Researcher: The target is dihydroneopterin aldolase from Sphingomonadaceae: MPLQLKAAADRRPAAAVEPRRIEMTQKIIVRDIRLAADIGVYAHEIGRLQALTVHVALQVLAQKSDRLADTIDYNVIVAHASALATQRIDLIETFAQRLALACLDHPPVLEVEVQVEKPGALANGMASAQVVMKAL

The starting antibody Fv, numbered sequentially along its heavy (HC) and light (LC) chains, is: VH: QVQLVQSGAEVKKPGSSVKVSCKASGGSLLLFETSWVRQAPGQGLEWMGGILHFLGTTNYAQKFQGRVTITADESSAYMELSSLRSEDTAVYYCATGYILSPGNTFTYWGQGTLVTVSS VL: DIQMTQSPSTLSASVGDRVTITCRASQNIYSYLAWYQQKPGKAPNLLIYKASTLHTGVPSRFSGSGSGTEFTLTISSLQPDDLATYYCQQLFRGPTFGQGTKVEVK

Here is the predicted structure of the unmutated complex.
């Protein structure tokens, strides 16, 4: 039998008995994915590969161990973007949506943010599309 | 591997509507695009339209714009064709492809649904 | 909509013959073209995508070529199992099919 403290209203401070709450947000960020894609709707764009720069940020469940199988491999994210770049897609918004969907389809992923930059879209400035998707 | 099961054959009168369903056997179509393709007797394949399941985004062939409505949920797609005419008699197929499949859309096909329109 | 025109409509050839089917698009579709095989009473099967890439499990006697507006499906040595109708499909915008080519083995 464990020894029970006789002052067991146990005035070890009730505040010291209360467990500390720690919340953790864990993100995996893959930036500067450089792609050549057939994207855009103007005649001068169609059939020509356009440079895209893609950034992906994933909010993930903390992995159970120091093992790749318990998390998402960032090479898979790059592979998704590369596969999508082989499709004909009219709008960078659509590109971003499809990439976000593919990334969200991995069990540890809770939220995905995709940004697609099209540096050649404007004579002055840069066009970009951003999509955030959250698993509910 | 995705298996697609379609609803059964239907006989319809001119001027009515038909709704054909397409369901993934034991799986999700959430990350798939599903298209509807019809084939009149002795004729070729004719694309009618498609839907991205997750977003509900649709695209329709110009010929069917205004008569066809494609809807979807996580495991199924539906095609409704209104104002039926005798020339709408055909086998109606659903066909799906994963959103990342390079250069293609129609990897998996349902068995087809015969719709007969007769007066 | 982009119109796809196949030729010939019907083709009859002997076992072992080289068979060629042509598909023409009403506008430039670059390489966004697929080929399908349909046997009687069955749903179509994907053969080739992106004009020239063979789908998994398709025999190597099938090949595709072309870009822009003119595309070709070739069967290098026709087999009895190749009795079918073949369809091209553009995947550039609002996918549309060719009218089909029925291949008969003599």

Modeller: All structures here are computed, so every effect on binding is a prediction, not a measurement.

Researcher: Is HC G103S expected to keep, gain or lose binding?

Modeller: It is likely to keep it. Glycine only grazes target Thr86 and Gln87, and serine just brushes Gln87. HC Asn104 gains a hydrogen bond to target Arg98, to no evident benefit. The starting sequence remains the working design.

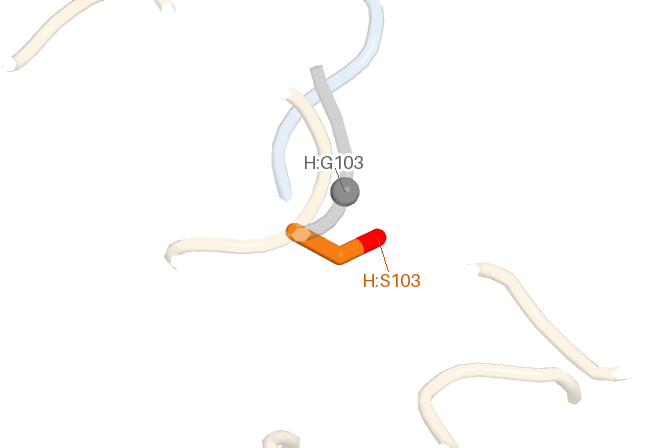
HC G103S, with no target residue near enough to draw; close-ups show old side chains gray, new ones orange and target residues blue. Only one of the repeated predictions is pictured each time, with dashes for its possible hydrogen bonds; the text goes by what most predictions agree on, which may be fewer bonds.

Researcher: What's the verdict on HC F54G?

Modeller: Very favourable: predicted binding improves greatly. The CDR-H2 phenylalanine lies against target Leu101 and Met133, whereas glycine hardly reaches Leu101. HC Ile99 loses Leu101, but HC Leu31, Leu55 and Leu100 gain target Ala102, Leu101 and Ala83, respectively. Removing the ring may let these leucines settle against the helical surface. This becomes the working design.

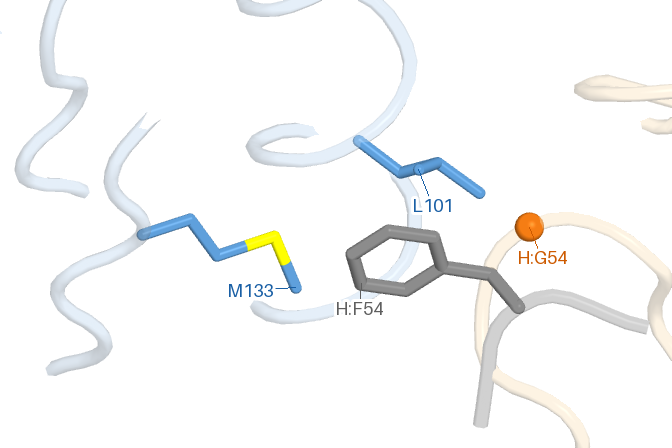
HC F54G beside target Leu101 and Met133.

Researcher: How should HC I99N compare with that?

Modeller: Binding is likely much impaired. Both residues hydrogen-bond through their backbone to target Gln87, and asparagine adds bonds to target Arg98. Other contacts form too, but the three leucine contacts just gained disappear. Polar bonds, which cost desolvation, seem a poor trade for that packing. Ile99 stays.

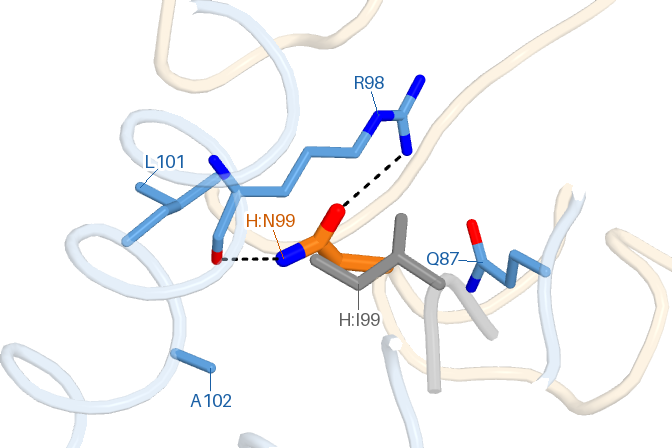
HC I99N with target Gln87, Arg98, Leu101 and Ala102.

Researcher: Is LC Y32R an improvement or a regression?

Modeller: A predicted regression. The CDR-L1 tyrosine hydrogen-bonds to target Asp38 and rests against it and Arg88. Arginine forms a salt bridge with Asp38 and bonds to the target's Thr86 backbone, while LC Lys50 loses its own bond there. That loss, or a positive charge beside Arg88, may outweigh the bridge. Tyr32 stays.

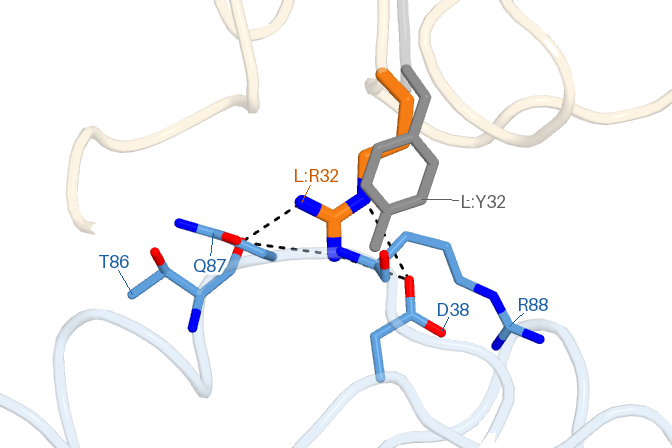
LC Y32R with target Asp38, Thr86, Gln87 and Arg88.

Researcher: What is the expected outcome of HC G54L?

Modeller: Probably greatly diminished binding. Glycine sits just at the edge of target Leu101; with leucine, no reliable bound arrangement emerges. Crowding is plausible, but there are no trustworthy contacts to check. Gly54 stays.

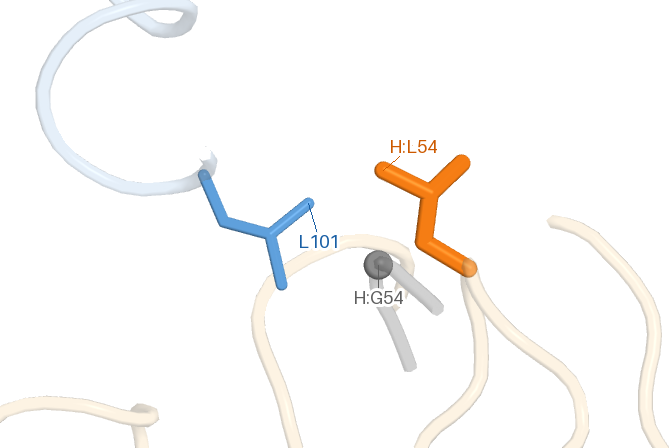
HC G54L beside target Leu101.

Researcher: Would HC L31V/I99R keep, gain or lose binding?

Modeller: It is likely to lose a great deal. In the working design, HC Leu31 covers target Leu101, Ala102 and Asp105, and HC Ile99 bonds to Gln87. The new design cannot be placed with confidence. Valine shortens the reach and arginine brings positive charge near target Arg98, but neither can be blamed alone. Both are dropped.

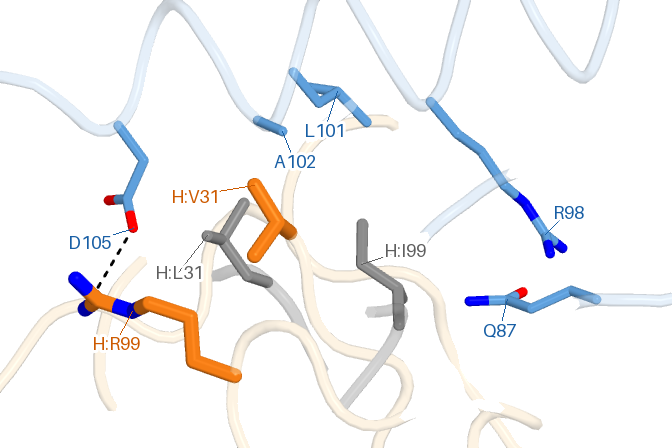
HC L31V/I99R with target Gln87, Arg98, Leu101, Ala102 and Asp105.

Researcher: And the verdict on HC L55V/I99W?

Modeller: Very unfavourable, with much weaker predicted binding. HC Leu55's packing on target Leu101 and Met133 and HC Ile99's backbone bond give way to an uncertain complex. Valine could be too short or tryptophan too bulky; this design cannot separate them. Neither is kept.

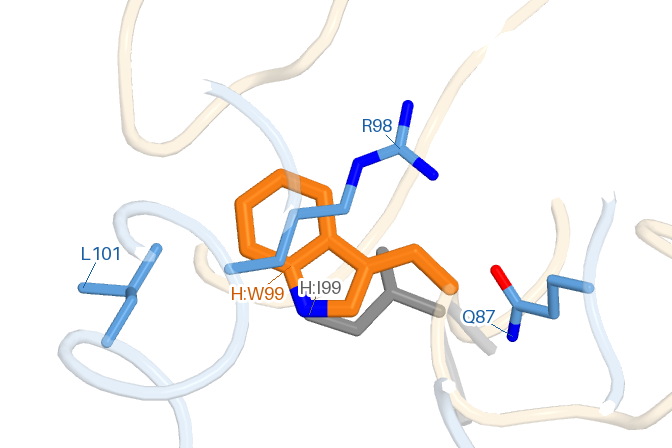
HC I99W, one of the two swaps, with target Gln87, Arg98 and Leu101.

Researcher: How should HC L31Y compare with the working design?

Modeller: Binding is likely comparable. Tyrosine retains target Leu101 and Asp105, gives up Ala102, and reaches Leu104, bonding to its backbone. HC Tyr98 bonds to Asp105 and HC Ile99 gains packing, while HC Leu100 loses target Ala83. The changes appear to balance, and Leu31 stays.

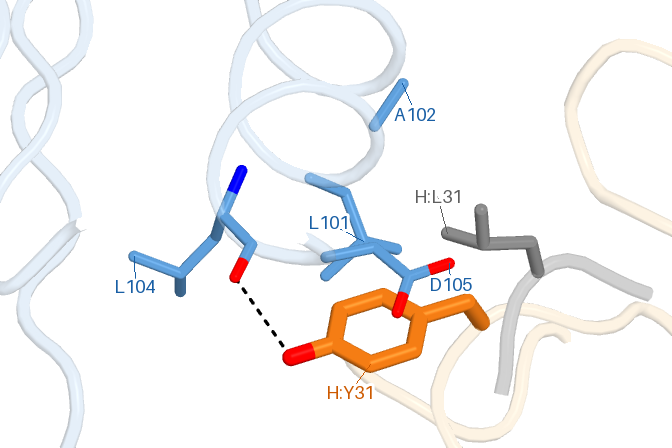
HC L31Y with target Leu101, Ala102, Leu104 and Asp105.

Researcher: Is LC Y30S a step forward or back?

Modeller: A predicted step forward. Tyrosine lies on the target's Ile46–Gly47 loop and bonds to the Ile46 backbone; serine merely skims Asp38. LC Tyr32 gains packing on target Gln87, so a smaller neighbour may help it settle, though the contacts don't fully explain the gain. Ser30 joins the working design.

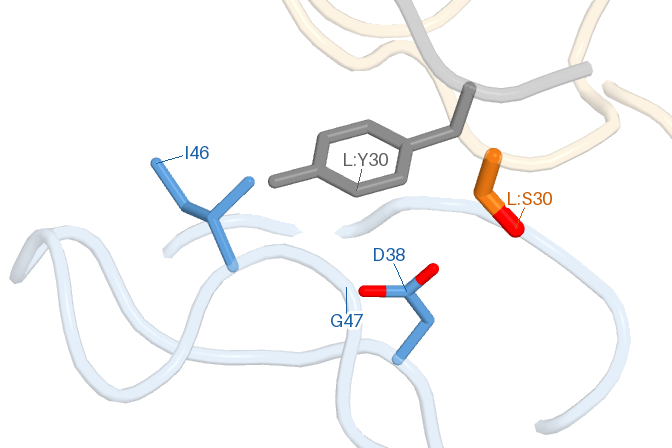
LC Y30S with target Asp38, Ile46 and Gly47.

Researcher: What should we expect from HC L31R?

Modeller: Probably diminished binding. Arginine makes a salt bridge with target Asp105 and bonds to the backbone of Leu101 and Leu104. However, it lacks leucine's Ala102 contact, and HC Leu55 loses Leu101. Since tyrosine is tolerated without Ala102, charge on this largely hydrophobic patch is the likelier problem. Leu31 stays.

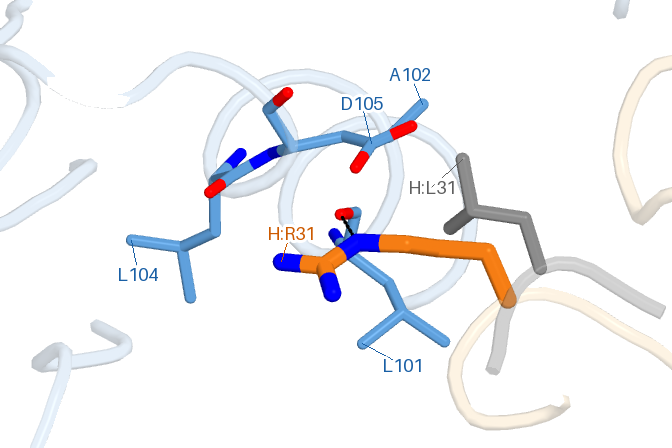
HC L31R with target Leu101, Ala102, Leu104 and Asp105.

Researcher: Does HC L30R/LC F92A keep, gain or lose binding?

Modeller: It is likely to gain. HC Leu30 scarcely meets target Leu101, whereas arginine forms a salt bridge with Asp105 and leaves HC Leu31 in place. In CDR-L3, alanine retains phenylalanine's contact with target Ile46 but releases Arg88. LC Asn28 and Arg93 gain bonds to the target backbone at Ile46 and Val41, while HC Asn104 loses one at Arg88. Either swap could be responsible, and both enter the working design.

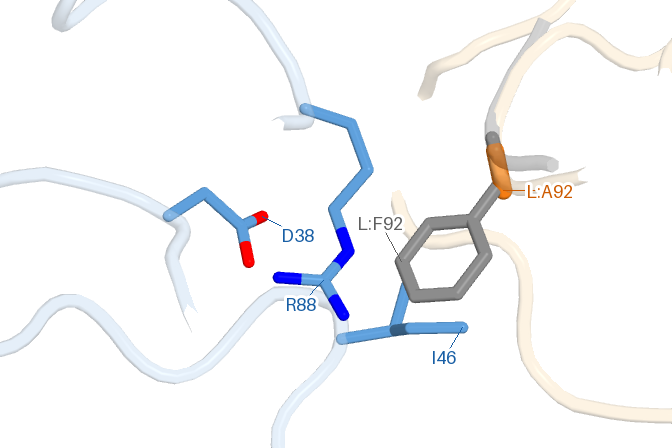
LC F92A, one of the two swaps, with target Asp38, Ile46 and Arg88.

Researcher: What's the verdict on LC N28Y?

Modeller: Neutral: predicted binding is about unchanged. Asparagine's bond to the target's Ile46 backbone becomes ring packing on the same residue, and HC Asn104 regains its bond to target Arg88. It looks an even exchange, so Asn28 stays.

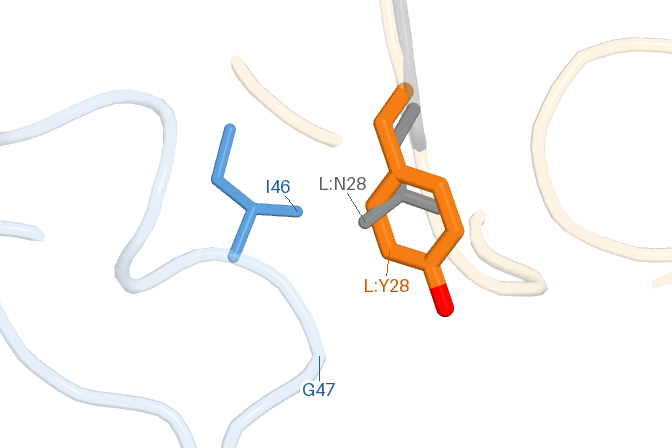
LC N28Y beside target Ile46 and Gly47.

Researcher: How should HC S101N/LC S30K compare with the working design?

Modeller: Binding is likely much impaired. HC position 101 keeps its backbone bond to target Gln87. Lysine presses on target Gly47, which LC Ser30 only grazes, and LC Asn28 and Ala92 both lose target Ile46. The long side chain may push that loop away, though the asparagine could also contribute. Both serines stay.

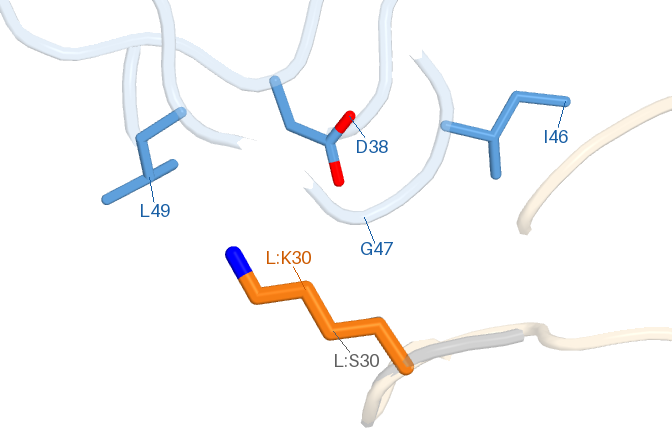
LC S30K, one of the two swaps, with target Asp38, Ile46, Gly47 and Leu49.

Researcher: Is HC G54F/LC A92F an improvement or a regression?

Modeller: A large predicted regression. The restored rings lie on target Leu101 and on Ile46 and Arg88, respectively. Despite gains at HC Ile99 and Asn104, HC Leu31, Leu52 and Leu100 lose target Ala102, Leu101 and Ala83. That fits the earlier crowding at position 54, but the share due to position 92 is unknown. Neither is kept.

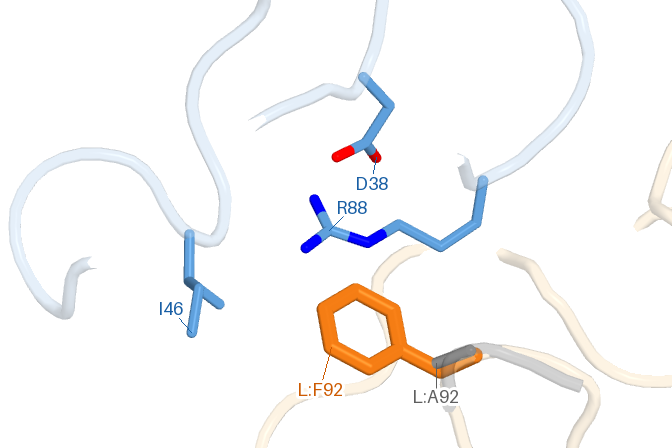
LC A92F, one of the two swaps, with target Asp38, Ile46 and Arg88.

Researcher: What is the expected outcome of LC N28I?

Modeller: Probably unchanged binding. Isoleucine cannot make asparagine's bond to the target's Ile46 backbone and has little contact there, suggesting that the bond is dispensable. Asn28 stays.

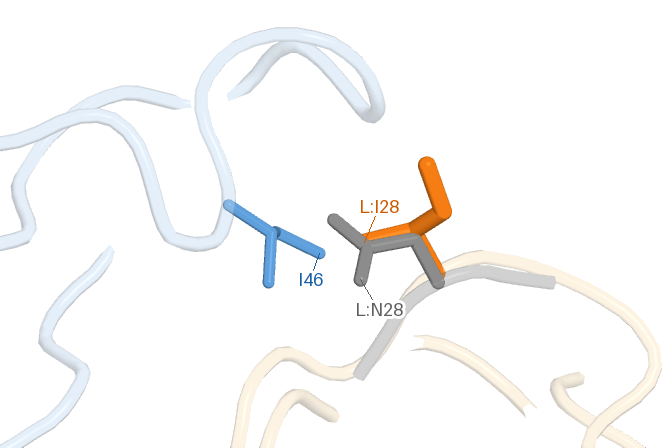
LC N28I beside target Ile46.

Researcher: Would HC G54V keep, gain or lose binding?

Modeller: It is likely to lose binding. Valine packs against target Leu101 more than glycine does, but HC Arg30 loses its salt bridge to Asp105, HC Leu31 loses Ala102, and HC Leu52 loses Leu101. Even this modest side chain seems to unseat its neighbours. Gly54 stays.

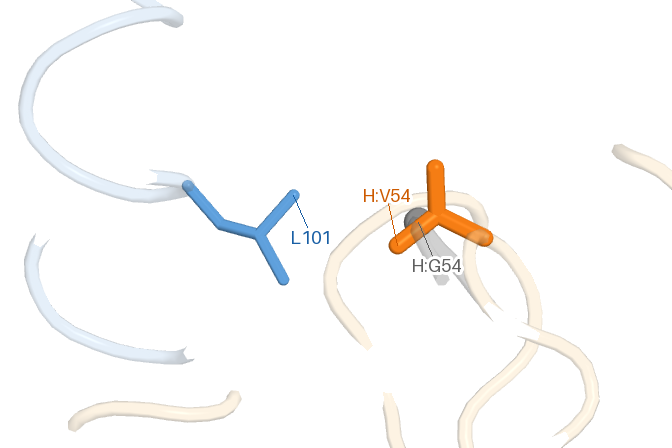
HC G54V beside target Leu101.

Researcher: Which design is best overall, and what does this target want?

Modeller: The best carries HC L30R/F54G and LC Y30S/F92A, with a confidently modelled interface and far better predicted binding than the start: VH: QVQLVQSGAEVKKPGSSVKVSCKASGGSLRLFETSWVRQAPGQGLEWMGGILHGLGTTNYAQKFQGRVTITADESSAYMELSSLRSEDTAVYYCATGYILSPGNTFTYWGQGTLVTVSS VL: DIQMTQSPSTLSASVGDRVTITCRASQNISSYLAWYQQKPGKAPNLLIYKASTLHTGVPSRFSGSGSGTEFTLTISSLQPDDLATYYCQQLARGPTFGQGTKVEVK

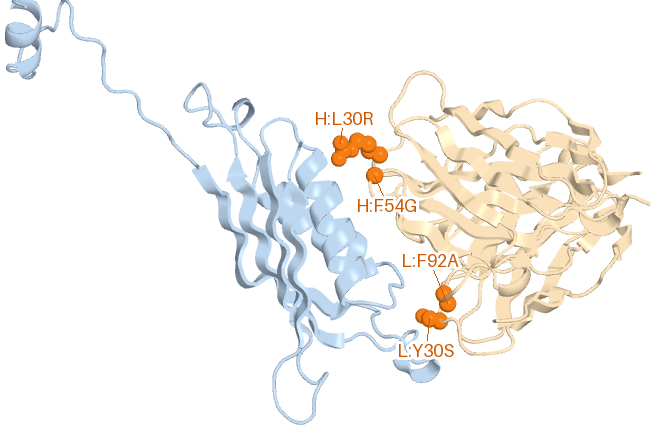
The final complex, with the target pale blue, the binder pale orange and changed side chains as orange spheres.

The predictions favour hydrophobic packing on the target's helices: HC Leu31, Leu52 and Leu55 around Leu101, and HC Leu100 against His80, Ala83, Leu84 and Ala102. Tyrosine also serves at HC 31. HC Glu33 and Arg30 pair with target Arg98 and Asp105, though neither is tested alone.

On the target's loops, the backbones of HC Ile99 and Ser101 hold Gln87, LC Tyr32 bonds to Asp38, and LC Arg93 pairs with Asp90. LC 28 tolerates varied side chains.

Small residues are favoured beside these contacts: glycine at HC 54 above all, serine at LC 30 and, less certainly, alanine at LC 92. The predictions argue against bulk at HC 54, replacing HC Ile99, and arginine at HC 31 or LC 32, where a new salt bridge comes at the expense of existing contacts.